A binder for this LppA family lipoprotein from Nocardia has to cover a chemically mixed surface: strands that expose a tryptophan and two alanines, bordered by loops carrying aromatic rings, charges and free backbone groups. The problem is to bury the nonpolar atoms without leaving the polar ones short of partners.

Target: MDSEYQKTNSTDTAQANKDLASRPSLEESATDLKQAVEQLAAYASSLVPGMTWQPDTASSPYACDAPYDQTNGRQIHIPAYTTQGGDSAHGGGIPDDVWPQVRDKARELAAGLGATENDPFPFNEKVGDRQARFYGPNGTVLWLATRAISGDTGCRLPAADKPSVSTVVPTTEQPK

Starting binder: SLDEFLEFLKDLSESDALIIIYDYFYKSRKELKQLKRDGRKEEVLEVYLRIIKFMKENGFSEESKIQVLKFFLRVLQ

A model of the two together, with the target as the first chain:
């Protein structure tokens, strides 16, 4: 009954709902993120002979963190696509000499999802132990490591809970 | 099993292992929540503690361990 019952108040929840209404739906976001993960995996394979990626199966929605905890928002984690490719000295995965190209592609794909970059996760990089995480204010995460690609949509409204056009009603932009 | 999972993690770099640990908690969340509902919180805690022990023994950064804790708590909400 202690500090874990600090629910987001109604004023902040109203703002949270406005934020979520401006984002693509949960279903759309999950599809787009999975597509980005697949495009990134394919790009890495194009640079590394014999590299293939094993996808993981469908995921299900889970609860959002504050300030979205009192909304209908949900989020979806994309379980890692992992690689069995390469004969590198690192036991497979994206070789160090192609890592910058794959990281730059991940940055591009993440930016297309609104994850324009705020990698807040410092750690000591080592040869054969690399990662990059791209974040956005919309909660999107695209996560790349040497042998794994993953992500999270961040909080989104399920399509059934999204207003059609009511939260964005520009009078000059509606069809006449 | 958890023993097999932890043995698999030994073949991975720290960054790859961190991603796979997230996957483990994400995929296990319904089972762990059921254990919690059944009053078996100590078994849920044991899973977490064994993974953190693995991370400590393998030199994972403090930030990585904090991130795993945060994600573990989040998926069990």
């Amino acid at each position: 009954m202690d500090s874990e019952y600090q629910k987001t108040n109604s004023t902040d929840t109203a703002q949270a709902n406005k934020d979520l209404a401006s984002r693509p739906s949960l279903e759309e976001s999950a599809t787009d993120l999975k597509q980005a993960v697949e495009q990134l995996a394919a790009y890495a394979s194009s640079l590394v002979p014999g590299m293939t990626w094993q996808p993981d199966t469908a995921s299900s929605p889970y609860a959002c963190d504050a300030p979205y905890d009192q909304t209908n928002g949900r989020q979806i984690h994309i379980p890692a696509y992992t690689t069995q490719g390469g004969d590198s000295a690192h036991g497979g995965g994206i070789p160090d000499d192609v890592w910058p190209q794959v990281r730059d592609k991940a940055r591009e794909l993440a930016a297309g999802l609104g994850a324009t970059e705020n990698d807040p996760f410092p750690f000591n990089e080592k040869v054969g132990d690399r990662q990059a995480r791209f974040y956005g204010p919309n909660g999107t995460v695209l996560w790349l490591a040497t042998r794994a690609i993953s992500g999270d949509t961040g909080c989104r409204l399920p399509a059934a809970d999204k207003p059609s056009v009511s939260t964005v009603v520009p009078t000059t932009e509606q069809p006449k | 099993s958890l023993d097999e999972f932890l043995e698999f993690l030994k073949d991975l770099s720290e960054s790859d292992a961190l991603i796979i640990i997230y996957d483990y908690f994400y995929k296990s969340r319904k089972e762990l929540k059921q254990l919690k509902r059944d009053g078996r919180k100590e078994e849920v805690l044991e899973v977490y503690l064994r993974i953190i022990k693995f991370m400590k023994e393998n030199g994972f950064s403090e930030e990585s361990k904090i991130q795993v804790l945060k994600f573990f708590l989040r998926v069990l909400q």

The structures and binding effects described here are all computed predictions, not experimental observations.

The first variant combines S13G and D23S. Binder Ser13, in the loop before helix 2, hydrogen-bonds to target Asp129, while Asp23, on that helix, bonds to target His77 and the Ala80 backbone. The variant ranks higher and becomes the parent, the design on which further mutations are made. Gly13 only grazes the target, and Ser23 keeps the Ala80 bond, while binder Ile19 and Ile20 gain contact with target Ala80 and Thr82. Smaller residues may let the helix settle closer, though neither mutation can be credited alone.

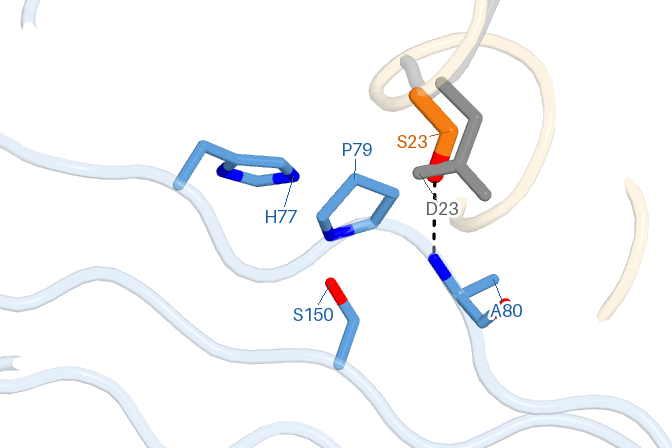
D23S is shown near target His77, Pro79 and Ala80, with the old side chain gray, the new one orange and target residues blue. Only one of the repeated predictions is pictured each time, with dashes for its possible hydrogen bonds; only those that persist from model to model count as bonds in the text.

I20T and R74A change the isoleucine resting on target Thr82 and a helix 4 arginine that forms a salt bridge with target Asp65. Predicted binding is worse. Thr20 has no stable partner and Ala74 hardly reaches the surface, so lost packing, lost charge pairing or both could be responsible.

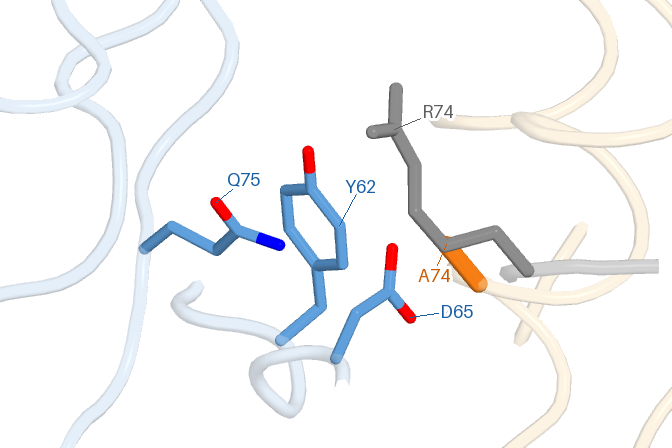
R74A is shown with target Tyr62, Asp65 and Gln75.

Next come D16V and Y26F, both on helix 2. Asp16 pairs with target Arg147 and bonds to the backbone there and at Thr146. Tyr26 lies among target Ser59, Tyr62, His77 and Pro79, bonding to the Ser60 backbone. This variant ranks far lower. It cannot be placed reliably on the target, perhaps because both side chains lose their hydrogen-bonding groups.

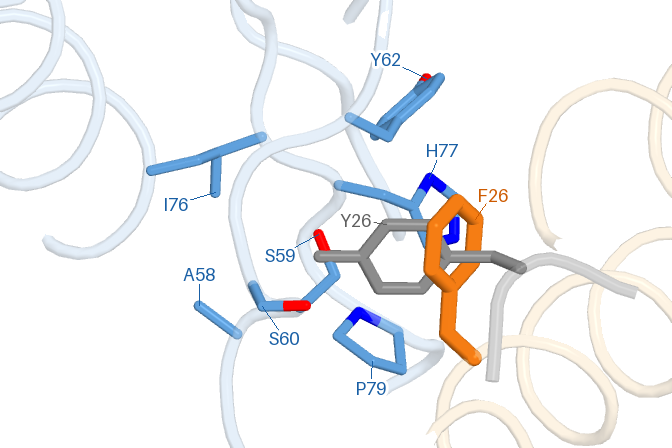
Y26F appears among target Ser60, Tyr62, His77 and Pro79.

D16E lengthens the acid facing target Arg147, and I20L reshapes the side chain on target Thr82. The pair ranks below the parent. Glu16 keeps the salt bridge but loses the Thr146 backbone bond, and Leu20 makes only glancing contact, suggesting that shape matters even when chemistry is conserved.

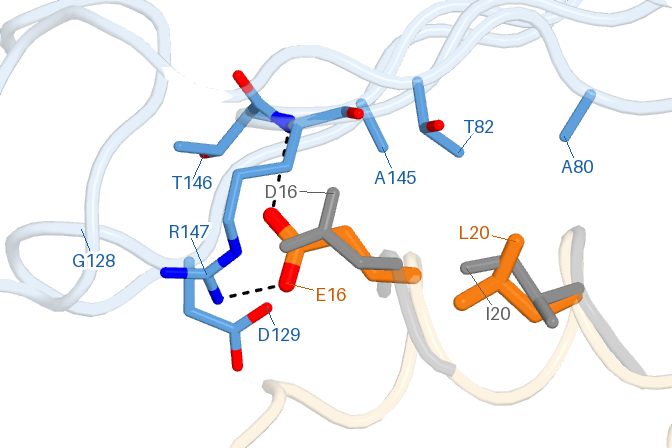
D16E and I20L are drawn with target Thr82, Thr146 and Arg147.

D16Y replaces the same partner of target Arg147, while L18V shortens a helix 2 leucine lying on target Trp143. The variant is predicted to bind worse. Tyr16 lies against target Thr82, Arg147 and Ala148, and Val18 touches Phe123 as well as Trp143. The added packing apparently fails to repay the polar bonds lost at position 16.

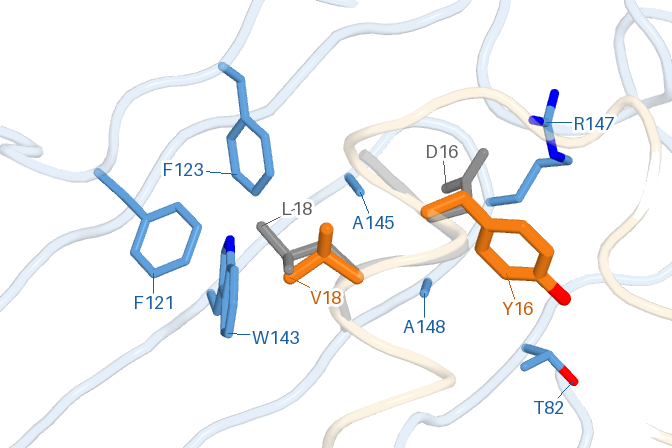
D16Y and L18V are shown with target Phe123, Trp143 and Arg147.

R29F and R74E replace two binder arginines: Arg29 on helix 2 bonds to target Ser60 and the Pro61 backbone, and Arg74 pairs with target Asp65. The ranking falls sharply. Neither new residue holds a contact, and the binder shifts. Phenylalanine cannot supply those hydrogen bonds, and Asp65 probably repels the glutamate.

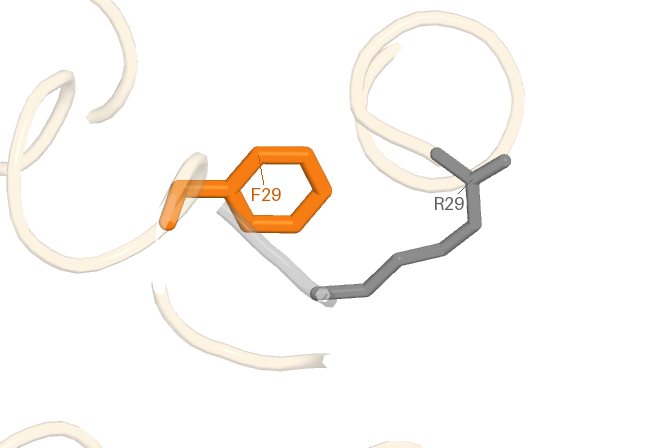
R29F is shown with the old binder laid onto the new pose, with no target residue near enough to draw.

D16Y returns with S64H, changing the acid at target Arg147 and a helix 4 serine that skims target Phe123. This combination ranks lower. His64 now rests on Phe123, but Tyr16 again trades polar bonds for packing and binder Ile20 again leaves target Thr82, which hints at crowding by the ring.

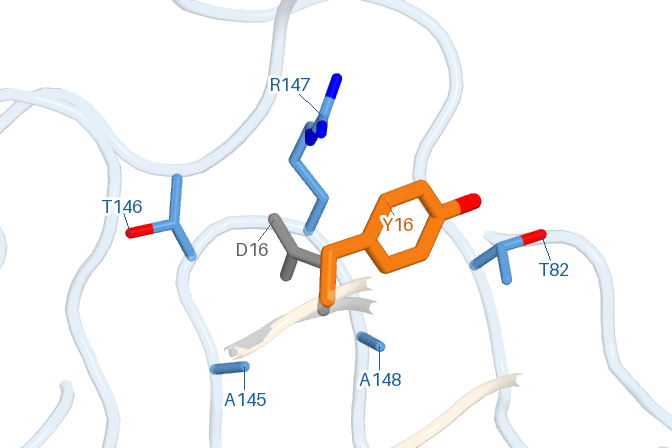
D16Y appears beside target Thr82, Arg147 and Ala148.

D16K reverses the charge facing target Arg147, and I19L alters the isoleucine seated on target Ala80, Trp143, Ala145 and Ala148. Predicted binding is much worse. With no dependable pose to inspect, repulsion from Arg147 and a poorer leucine fit are only plausible explanations.

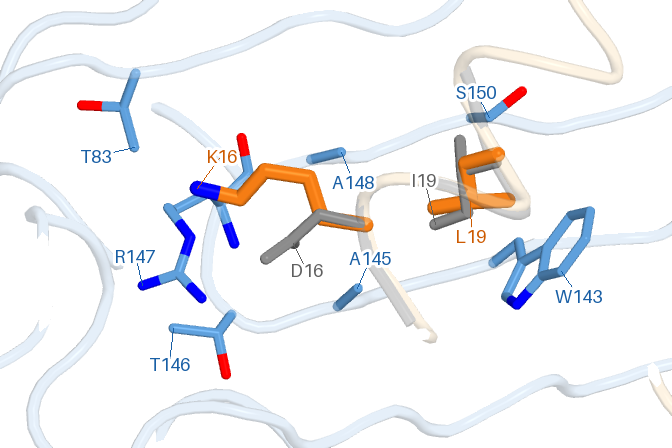
I19L and D16K are laid onto the parent's pose near target Trp143, Ala145 and Arg147.

I20L and Y22H change helix 2 residues that touch target Thr82 and, in the tyrosine's case, His77 and Trp143. The result ranks lower. Both new residues keep those partners, and His22 even adds a bond to His77, so the local contacts do not explain it. The cost may lie farther along, where binder Tyr26 loses its hold on target Ser59 and Ser60.

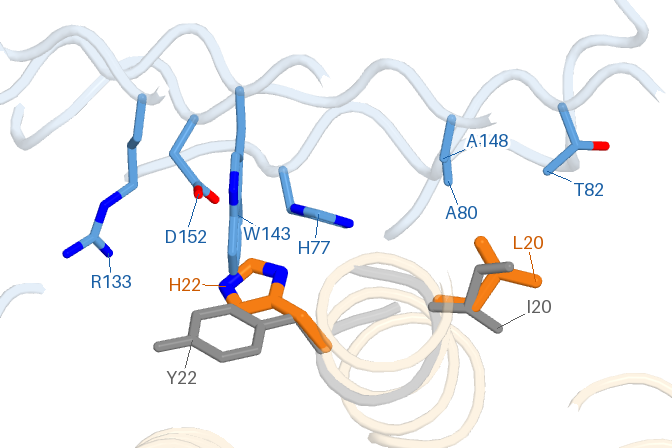
Y22H and I20L are drawn with target His77, Thr82 and Trp143.

On helix 4, Q67Y replaces a glutamine bonded to target Arg133, and R74N replaces the partner of target Asp65. The variant is predicted to bind far worse. Tyr67 finds no lasting contact and Asn74 merely brushes Asp65. Losing the salt bridge is a likely contributor, as in the other Arg74 variants.

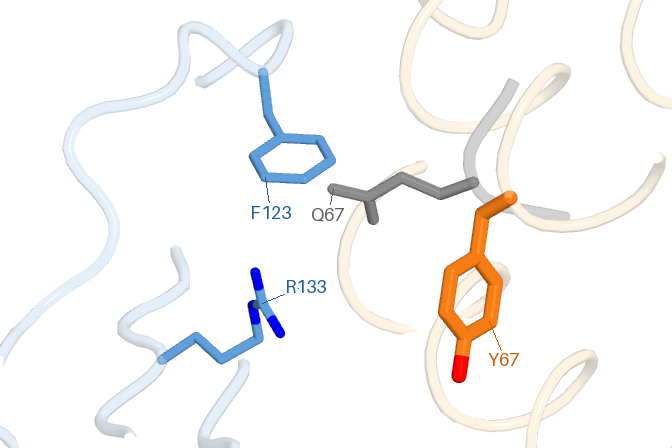
Q67Y is shown with target Phe123 and Arg133.

D16Y, at target Arg147, is now paired with Y26M, which replaces the ring lying along the target's Ser59 to Tyr62 loop. Together they rank far below the parent. Met26 retains target Tyr62 and His77 but loses Ser59, Pro79 and the Ser60 bond. The drop exceeds those of the other D16Y variants, suggesting that Tyr26 matters in its own right.

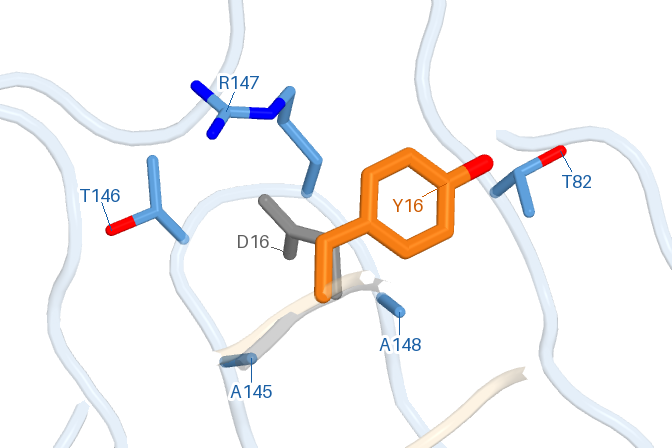
D16Y is drawn against target Thr82, Thr146 and Arg147.

Q67N shortens the glutamine bonded to target Arg133, and L73F enlarges a helix 4 leucine touching target Met1. The ranking is essentially unchanged, and the parent stays. Neither new residue keeps a contact, so those two interactions seem to contribute little.

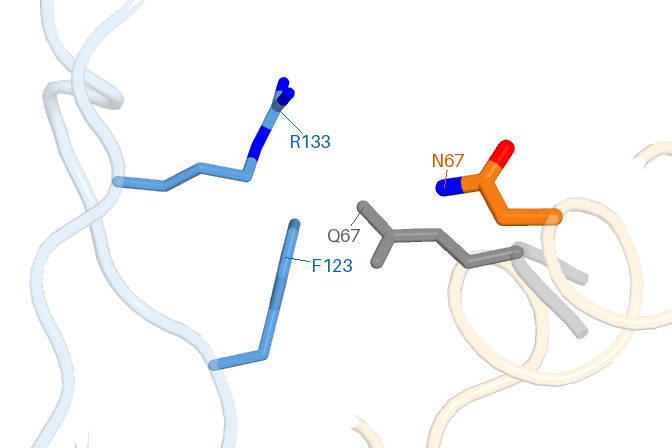
Q67N appears near target Phe123 and Arg133.

D16S and L18I revisit the acid paired with target Arg147 and the leucine on target Trp143. This variant is predicted to bind better, and both mutations join S13G and D23S in the new parent. Ser16 bonds to the Arg147 backbone without placing a negative charge near target Asp129, and Ile18 spans target Phe121 and Trp143. Binder Leu12 and Glu14 also gain hydrogen bonds. Relieved repulsion, broader packing or both may outweigh the lost salt bridge.

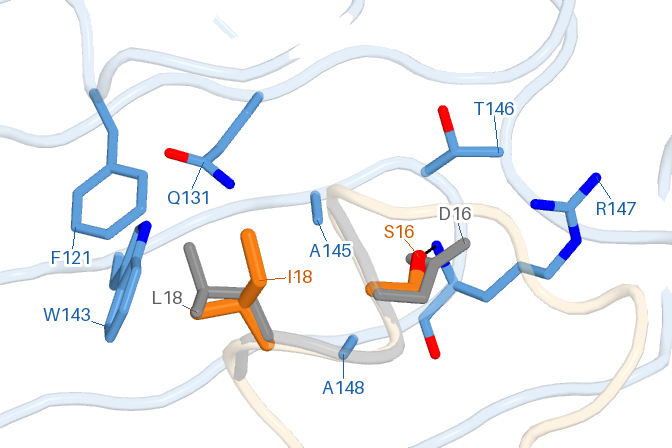
D16S and L18I are shown with target Phe121, Trp143 and Arg147.

I19K changes the isoleucine on target Trp143, Ala145 and Ala148, while Q77Y changes the binder's last residue, which lightly touches target Ala63 to Asp65. The pair ranks much lower. Lys19 reaches target Gln131 but leaves Ala145, and Tyr77 has no regular partner. Putting a charge on this nonpolar patch is the likelier cost.

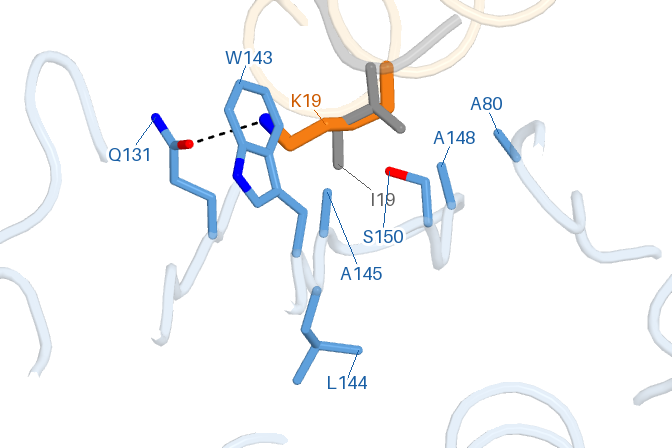
I19K is drawn with target Gln131, Trp143 and Ala148.

L12F alters a loop leucine that packs and bonds against target Arg147, and I19T alters the isoleucine spanning target Trp143 and the two alanines. Modelled binding is worse. Phe12 keeps the packing without the backbone bond, and Thr19 touches only Trp143, probably being too small and polar to cover the patch.

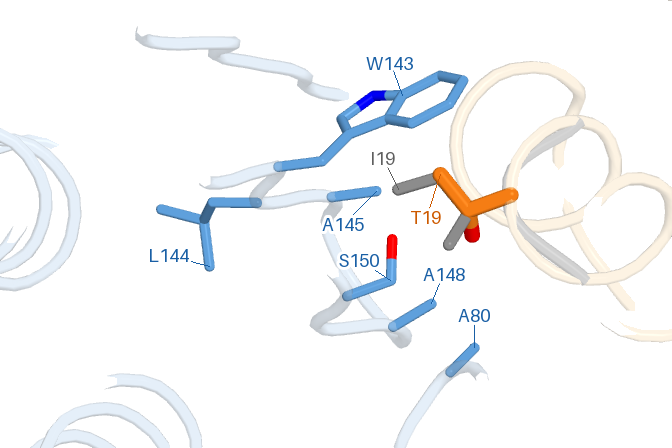
I19T appears with target Trp143, Ala145 and Ala148.

K27A trims a helix 2 lysine that pairs with target Asp56 and lies across Ala58 and Pro79, while E63D shortens a helix 4 glutamate touching target Pro122. The variant ranks far lower. Neither replacement stays in contact, and binder Glu14 and Ser15 slip off target Phe123. The lysine's salt bridge and packing look like the larger loss, although the two effects cannot be separated.

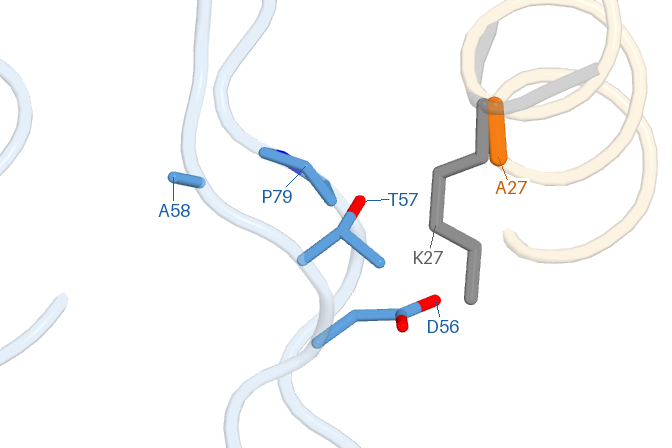
K27A is shown beside target Asp56, Ala58 and Pro79.

The best design carries S13G, D16S, L18I and D23S. It ranks far above the starting binder, and its interface is predicted with confidence.

Final binder: SLDEFLEFLKDLGESSAIIIIYSYFYKSRKELKQLKRDGRKEEVLEVYLRIIKFMKENGFSEESKIQVLKFFLRVLQ

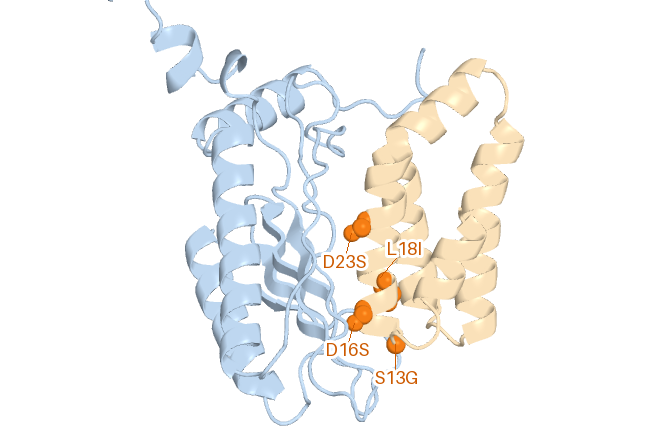
The final complex has the target in pale blue and the binder in pale orange, with side chains that differ from the start as orange spheres.

Since every variant carries two mutations, the preferences at single positions remain inferences. The predictions favor an interface carried by binder helix 2, with Ile18, Ile19 and Tyr22 providing nonpolar cover around target Trp143, and Ile20 resting on Thr82. Binder positions 16 and 23 suit small polar side chains that bond to target backbone. At the other end of the site, the predictions favor binder Tyr26 and Arg29 against the target's Ser60 loop, and long, positive side chains at 27 and 74 opposite target Asp56 and Asp65. They disfavor bulky or nonpolar residues at binder position 16, polar or charged ones at 19, replacing Tyr26, and giving up either of those two salt bridges.